# Changing a minibinder against a cyanobacterial ferredoxin

The target was a 2Fe-2S ferredoxin from Cyanophyceae.

Target sequence: MQSNSGIKVLICCNRTCRKSGSSRIFEIFKTNPIPEVEVIKVGCLGECGNGPMVLILPEEIWYWQVQPDEVSMIIQKHLRGHSPIKTMLYPKFHHN

Starting binder sequence: SFELLEKFLEAAEKHPEFRAGFINFINPFSEEQRIELKEKFIETAGKPKKEQAEFLKKLKKAAEEQAKKNQ

The predicted pose of the binder on its target:
Amino acid sequence: MQSNSGIKVLICCNRTCRKSGSSRIFEIFKTNPIPEVEVIKVGCLGECGNGPMVLILPEEIWYWQVQPDEVSMIIQKHLRGHSPIKTMLYPKFHHN
Amino acid sequence: SFELLEKFLEAAEKHPEFRAGFINFINPFSEEQRIELKEKFIETAGKPKKEQAEFLKKLKKAAEEQAKKNQ
């Protein structure tokens, strides 16, 4: 059984990402909890200007320019459905 | 369902310069407004780059006005 045990969702909440909506992204994750998934605000993931950034560990999946209305798709397809969303991947760290 | 978002993301992947411009300006809009804007993005992505540029010009102006209302 592929479980979510040990999954961490890191949400960039530095000033730039907050102005781009990362606080709302965090709120949506918190109001839609997933068993054994921890949602963590972090200050800077080192990719200022390309956010809002959402990093999923331990897989090391980077989503970029994440919009609040897209968060439910991450929750349902990736975190519950185990199918990362290819069209949302950060191209700098995910080739193609 | 996620049909609109999937269509938006597919169109955005095929039109990276248009996507980059669009993303620059959508932050001030509500989630409901973003749905409408993404519908228009999908429609405009199939049009010539001149029309995409005109869409982005109008979007930038609307975003500046929306940002003032949000203050």

All structures and shifts in binding described here were predicted by computation, and none was checked by experiment.

## Helix 1 and the ends of the binder

The first design combined F8H and A67K, and computed binding went up. In binder helix 1, histidine only grazed target E70, as phenylalanine had, while position 67 in helix 4 made no lasting contact before or after. The contacts did not explain the gain. Both changes were kept, and this design became the reference, the one on which further changes were made and judged.

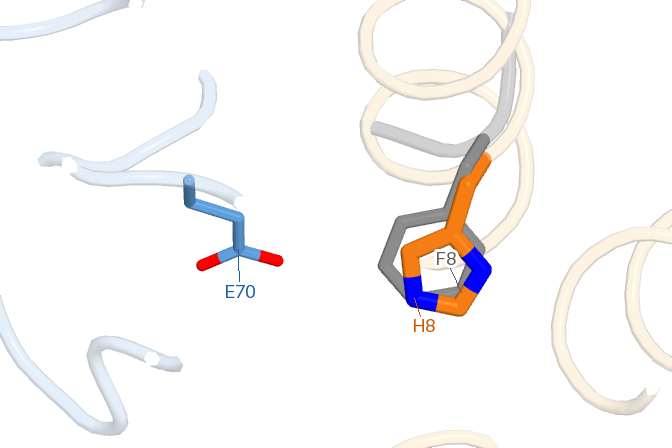
F8H beside target E70, with the old side chain in gray, the new one in orange and target residues in blue. Dashes in these pictures mark polar contacts in a single prediction; the text goes by what most predictions agree on, which may be fewer bonds.

With F2I and E10I, the binder was predicted to bind far more weakly than the reference. Binder F2 had rested against target S72, M73, Q76 and K77, whereas E10 had only brushed target T87. The new complex could not be modelled reliably. Isoleucine may have covered less of that patch than the broad aromatic ring, though the two changes were not separated. Neither was kept.

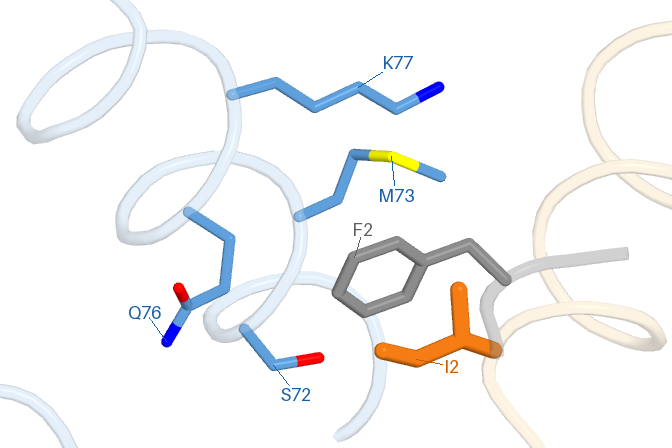
F2I with target S72, M73, Q76 and K77.

L9I and E13D came next, and computed binding fell sharply. Binder L9 had lain against target T87 and M88, with E13 at the fringe of target K86 and T87. No dependable placement emerged for this design. Isoleucine branches closer to the backbone than leucine and aspartate is poorly suited to helices, so either could have disturbed the fit of helix 1.

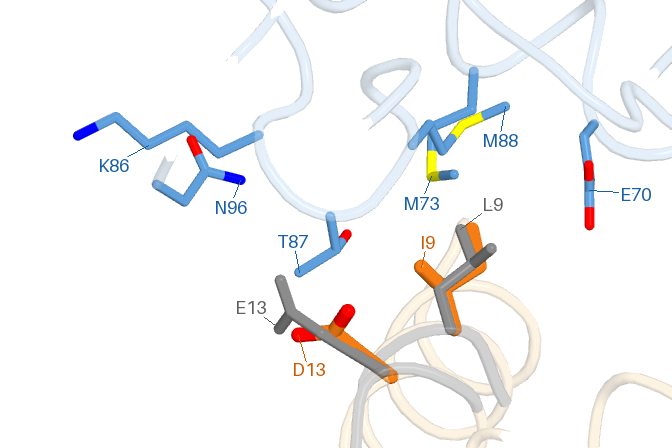
L9I and E13D near target M73, K86, T87 and M88.

A design pairing F2D with L9I greatly underperformed the reference in silico. Its position on the target was uncertain, but both changes altered hydrophobic contacts: binder F2 around target M73, and binder L9 beside target M88. Aspartate is short and costly to remove from water, which probably made it a poor substitute for the ring.

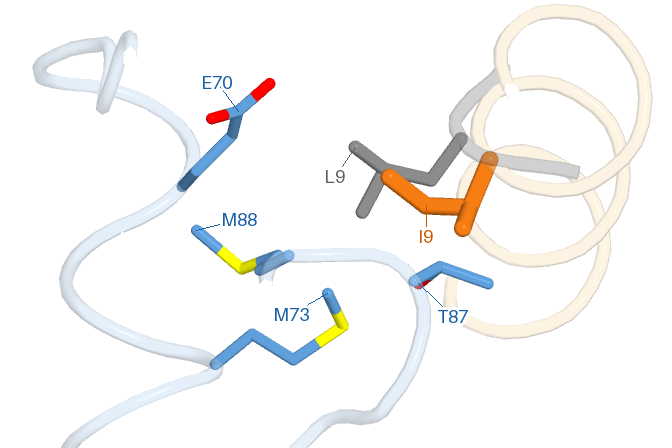
L9I laid onto the reference pose, with target E70, M73, T87 and M88.

## Helices 1 to 3 and the target's Q65–M73 stretch

L5T together with I23M sent computed binding steeply down. Binder L5 had nestled against target D69, E70 and M73. Threonine stayed against E70 and M73 and hydrogen-bonded to the D69 backbone, while binder M23 extended the contact with target Q65 to Q67. Elsewhere, binder E6 reached target M73, but binder R19 lost its hydrogen bond to target Q65 and binder E31 left target P68. Those losses, or the smaller nonpolar surface at position 5, may have outweighed the new contacts.

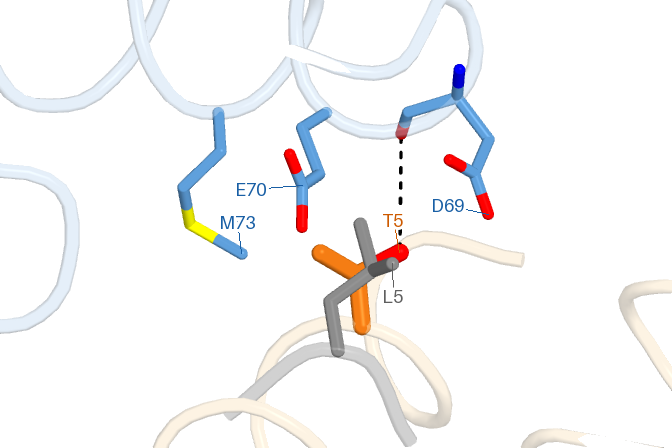
L5T with target D69, E70 and M73.

The design carrying L9V and K38Q was predicted to bind much more weakly. Binder K38 in helix 3 had formed a hydrogen bond to target Q67 and salt bridges to D69 and E70. Neutral glutamine could not form salt bridges, and valine at position 9 may have been too short to reach target T87 and M88. Without a trustworthy model of the complex, the cost of each change remained unclear.

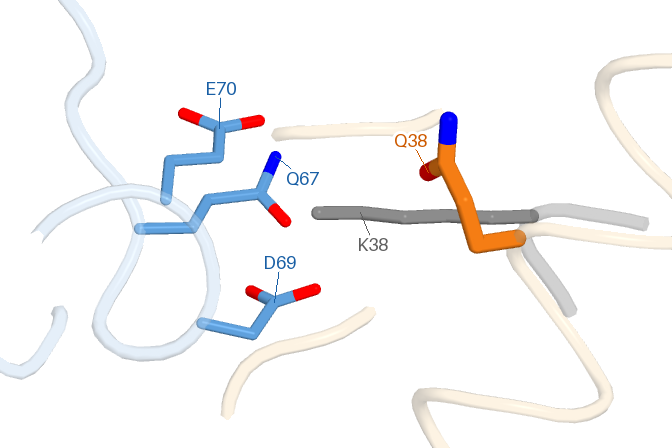
K38Q overlaid on the reference pose, with target Q67, D69 and E70.

After E31D and K38E, computed binding dropped a long way. Binder E31 had formed a salt bridge with target R24 and leaned on P68, contacts that a shorter aspartate might struggle to hold. Glutamate at binder position 38 would have faced the like charges of target D69 and E70. Repulsion was a plausible cause, although the design had no reliable bound structure.

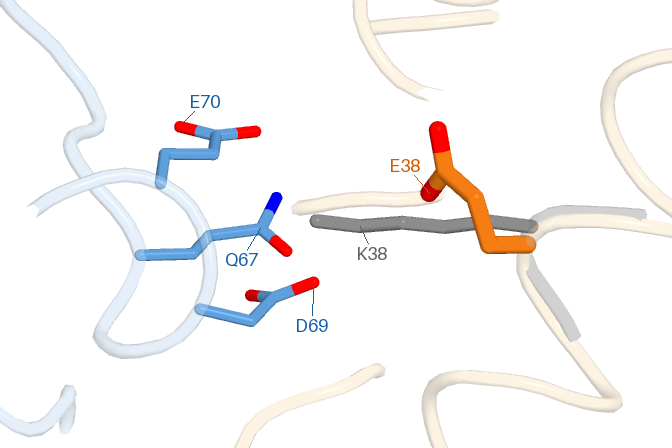
K38E placed on the reference pose, beside target Q67, D69 and E70.

With A20K and I26T, the binder outperformed the reference in silico. Binder K20 just reached target Q65, where alanine had made no steady contact, and T26 skimmed target Q67 much as isoleucine had. More happened nearby: binder R19 and R34 gained salt bridges to target E70 and D69, respectively, and binder I23 met target Q67. The hydrogen bond from binder R19 to target Q65 was lost, as was the contact of binder N27 with target S20. The benefit may thus have come indirectly, through better charge pairing. This design became the reference.

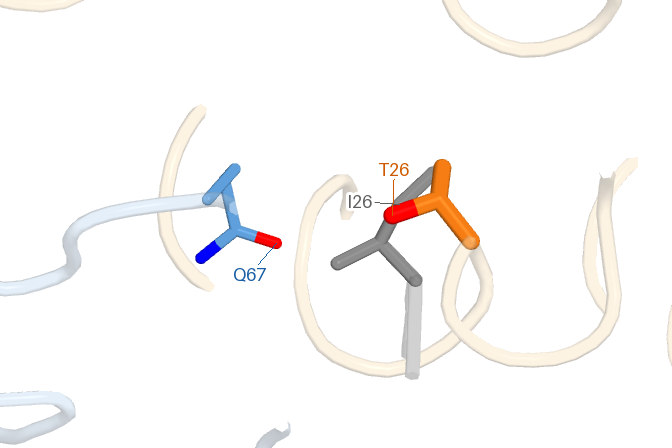
I26T next to target Q67.

E17D and K38N followed, and the design was predicted to bind more tightly. Binder position 17 had no stable target contact in either form. At position 38, lysine's salt bridges to target D69 and E70 gave way to a hydrogen bond from asparagine to D69. Binder L5 gained contact with target D69, binder L9 with target M73, and binder T26 hydrogen-bonded to target Q67. With binder R19 and R34 already pairing with the acidic patch, a compact neutral residue may have sufficed, though E17D could also have contributed. Both changes entered the reference.

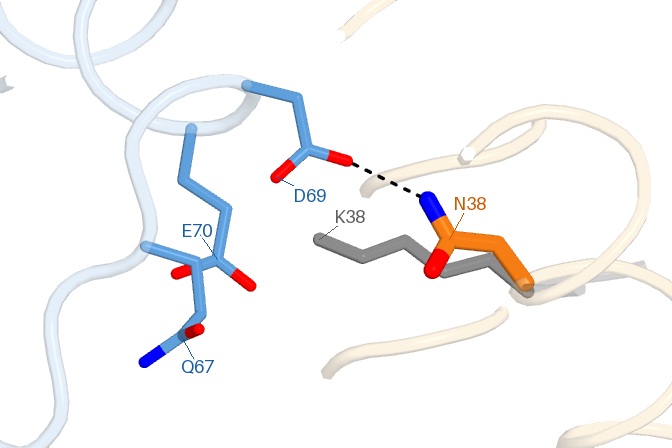
K38N with target Q67, D69 and E70.

## Around target S20, R24 and P68

Combining R19T with E31D drove computed binding far below that of the new reference. Binder R19 had hydrogen-bonded to the backbone of target Q65 and paired with E70, while binder E31 had paired with target R24 and lain against P68 and D69. The altered binder could not be placed with confidence. Both replacements were shorter, and threonine was also uncharged, so lost reach and charge pairing were likely explanations.

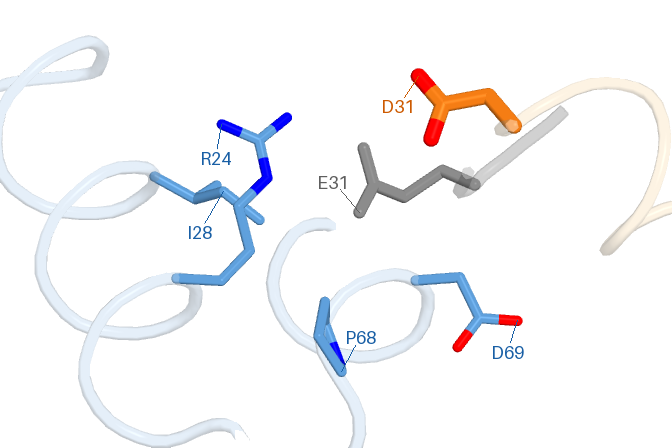
E31D laid onto the reference pose, with target R24, I28, P68 and D69.

The design with N27L and N38Y underperformed by a wide margin in silico. In the binder's loop, N27 had only skirted target K19, S20 and G21, whereas leucine settled against S20, G21 and P68. Binder Y38 kept the hydrogen bond to target D69, and binder R19 gained contacts with target Q65. However, binder E31 lost both its salt bridge to target R24 and its contact with P68, and binder E6 left target M73. Leucine may have gained its place at the expense of E31.

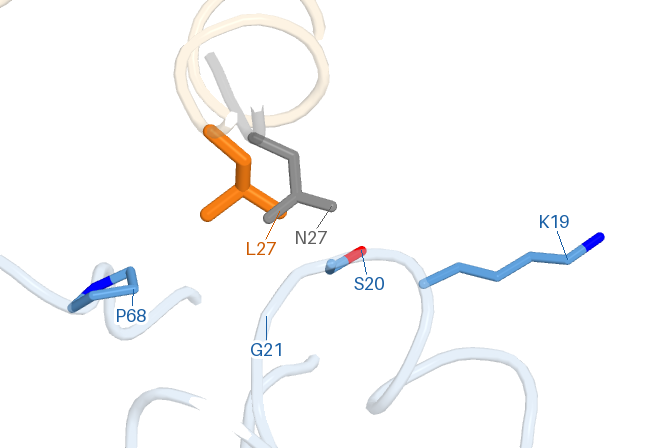
N27L with target K19, S20, G21 and P68.

H8Y and R34P gave much weaker predicted binding. Binder H8 had been marginal to target E70, but binder R34 had hydrogen-bonded to target Q67, lain along P68 and D69, and formed a salt bridge with D69. Proline could not supply those polar interactions and may have distorted helix 3. The modelled complex was too uncertain to show whether it did.

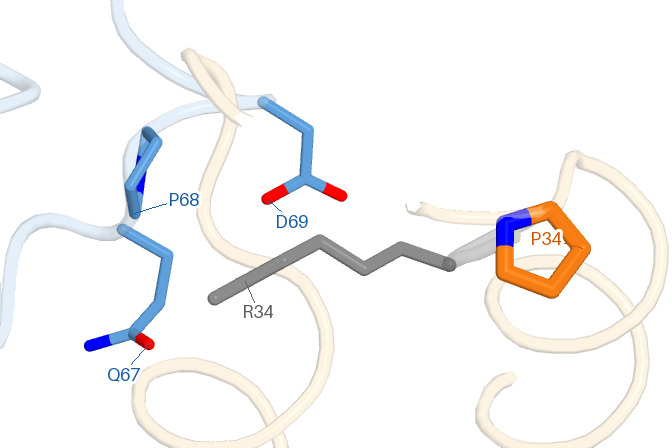
R34P overlaid on the reference pose, with target Q67, P68 and D69.

When E13L was paired with N27Y, computed binding went down steeply. Both new side chains made fuller contact than the old ones, binder L13 with target T87 and binder Y27 with target K19 and S20. Meanwhile, binder E31 came away from target P68 and D69. As with leucine, a larger, less polar residue at position 27 coincided with a disturbed E31, suggesting that extra contact here did not repay the disruption.

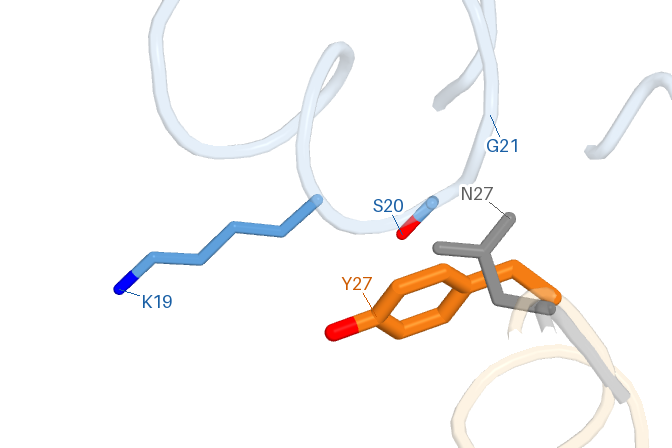
N27Y beside target K19, S20 and G21.

## The target's Q65–K77 face

A binder bearing E6V and R34W was predicted to bind far more weakly. Binder E6 had touched target M73 and formed a salt bridge with K77, and binder R34 had engaged target Q67, P68 and D69. No clear binding arrangement was found. Each change replaced a charged partner of the target with a hydrophobic side chain, which probably suited these polar spots poorly.

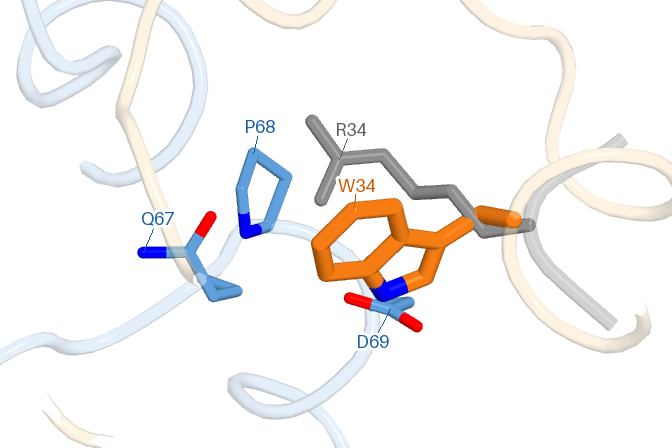
R34W placed on the reference pose, near target Q67, P68 and D69.

H8R with I23Q produced a large fall in computed binding. Binder R8 formed salt bridges with target D69 and E70, where histidine had scarcely reached E70. Binder Q23 kept isoleucine's contact with target Q67 but not with Q65. Binder T26 also lost its hydrogen bond to target Q67, and binder E31 its contacts with target P68 and D69. The added salt bridges apparently could not offset a looser fit elsewhere.

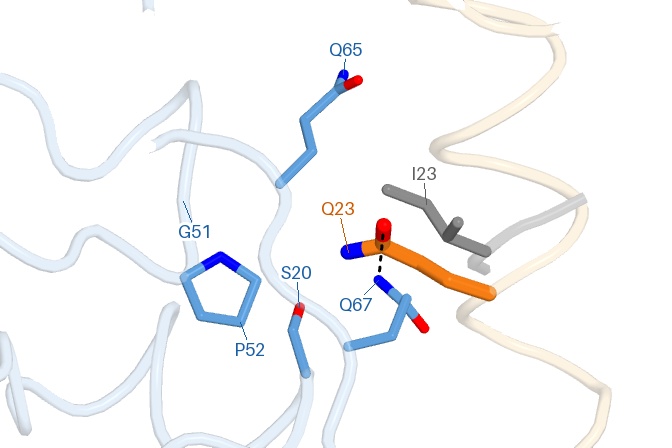
I23Q with target S20, G51, P52, Q65 and Q67.

The F2Y and L5F design heavily underperformed the reference in silico. Binder F2 and L5 had both pressed against target M73, with L5 also meeting target D69 and E70. Adding a hydroxyl to one and an aromatic ring at the other may have crowded this shared surface, but there was no dependable structure to confirm it.

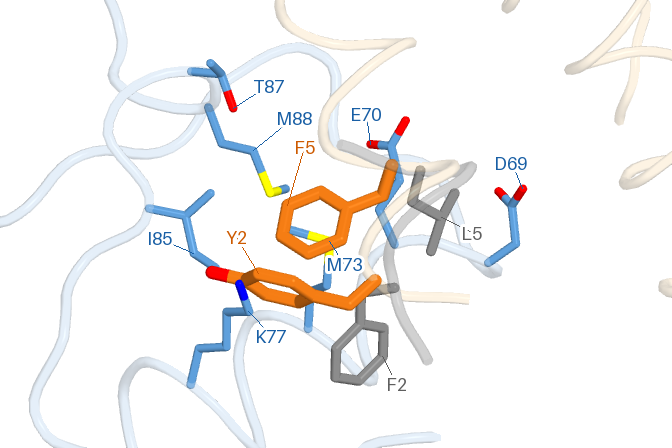
F2Y and L5F laid onto the reference pose, with target residues including D69, E70, M73 and K77.

With F2L and E10N, computed binding went far down. The binder's placement was unresolved, leaving only the old contacts as a guide. Binder E10 had been peripheral to target T87, so losing the F2 ring from target S72, M73, Q76 and K77 seemed the likelier cause. Leucine is hydrophobic too, but lacks that flat face.

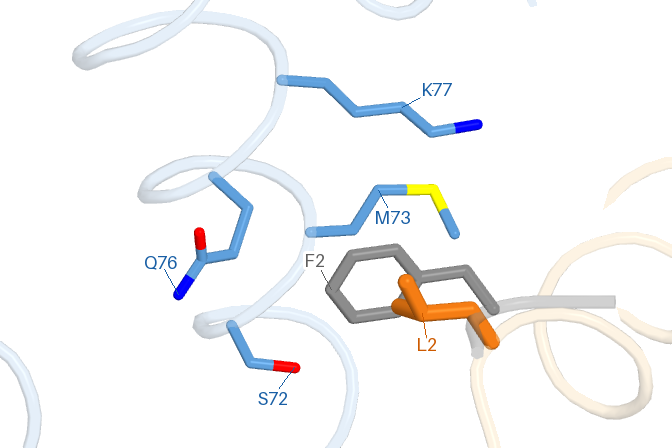
F2L with target S72, M73, Q76 and K77.

F2M and R19Y yielded a design predicted to bind much more weakly. It could not be positioned reliably on the target. Flexible methionine replaced the ring beside target M73, and tyrosine could not reproduce the salt bridge from binder R19 to target E70. Either loss might have accounted for the result, and the reference stayed as it was.

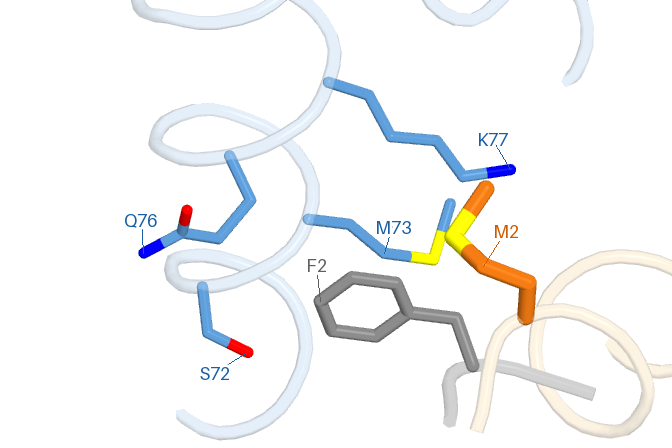
F2M overlaid on the reference pose, with target S72, M73, Q76 and K77.

## The whole interface

The best design carried F8H, E17D, A20K, I26T, K38N and A67K. It was predicted to bind far more tightly than the starting binder, and its interface was modelled with confidence.

Final binder sequence: SFELLEKHLEAAEKHPDFRKGFINFTNPFSEEQRIELNEKFIETAGKPKKEQAEFLKKLKKAAEEQKKKNQ

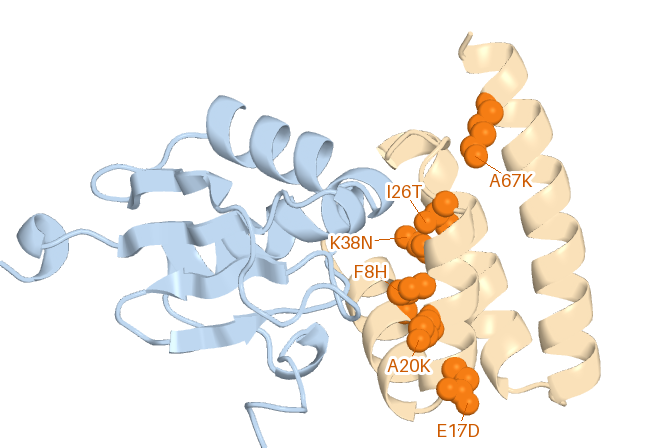
The final complex, with the target in pale blue, the binder in pale orange and side chains that differ from the start as orange spheres.

Because the changes came in pairs, preferences at single positions remained inferences. Around target M73, the predictions favored a closely fitted hydrophobic group on the binder: phenylalanine at position 2 and leucines at 5 and 9, the last also reaching target M88.

They also favored long, charged binder side chains opposite complementary target charges: E6 for K77, R19 for E70, E31 for R24 and R34 for D69. Binder I23 supplied nonpolar contact with target Q65 and Q67, while the small, polar T26 and N38 hydrogen-bonded to target Q67 and D69, respectively.

The predictions disfavored designs that reshaped the hydrophobic group, shortened E31, replaced E6, R19, I23 or R34, put an acid at position 38, or added bulk at position 27. New contacts were a poor trade in every design where binder E31 lost its place against target P68.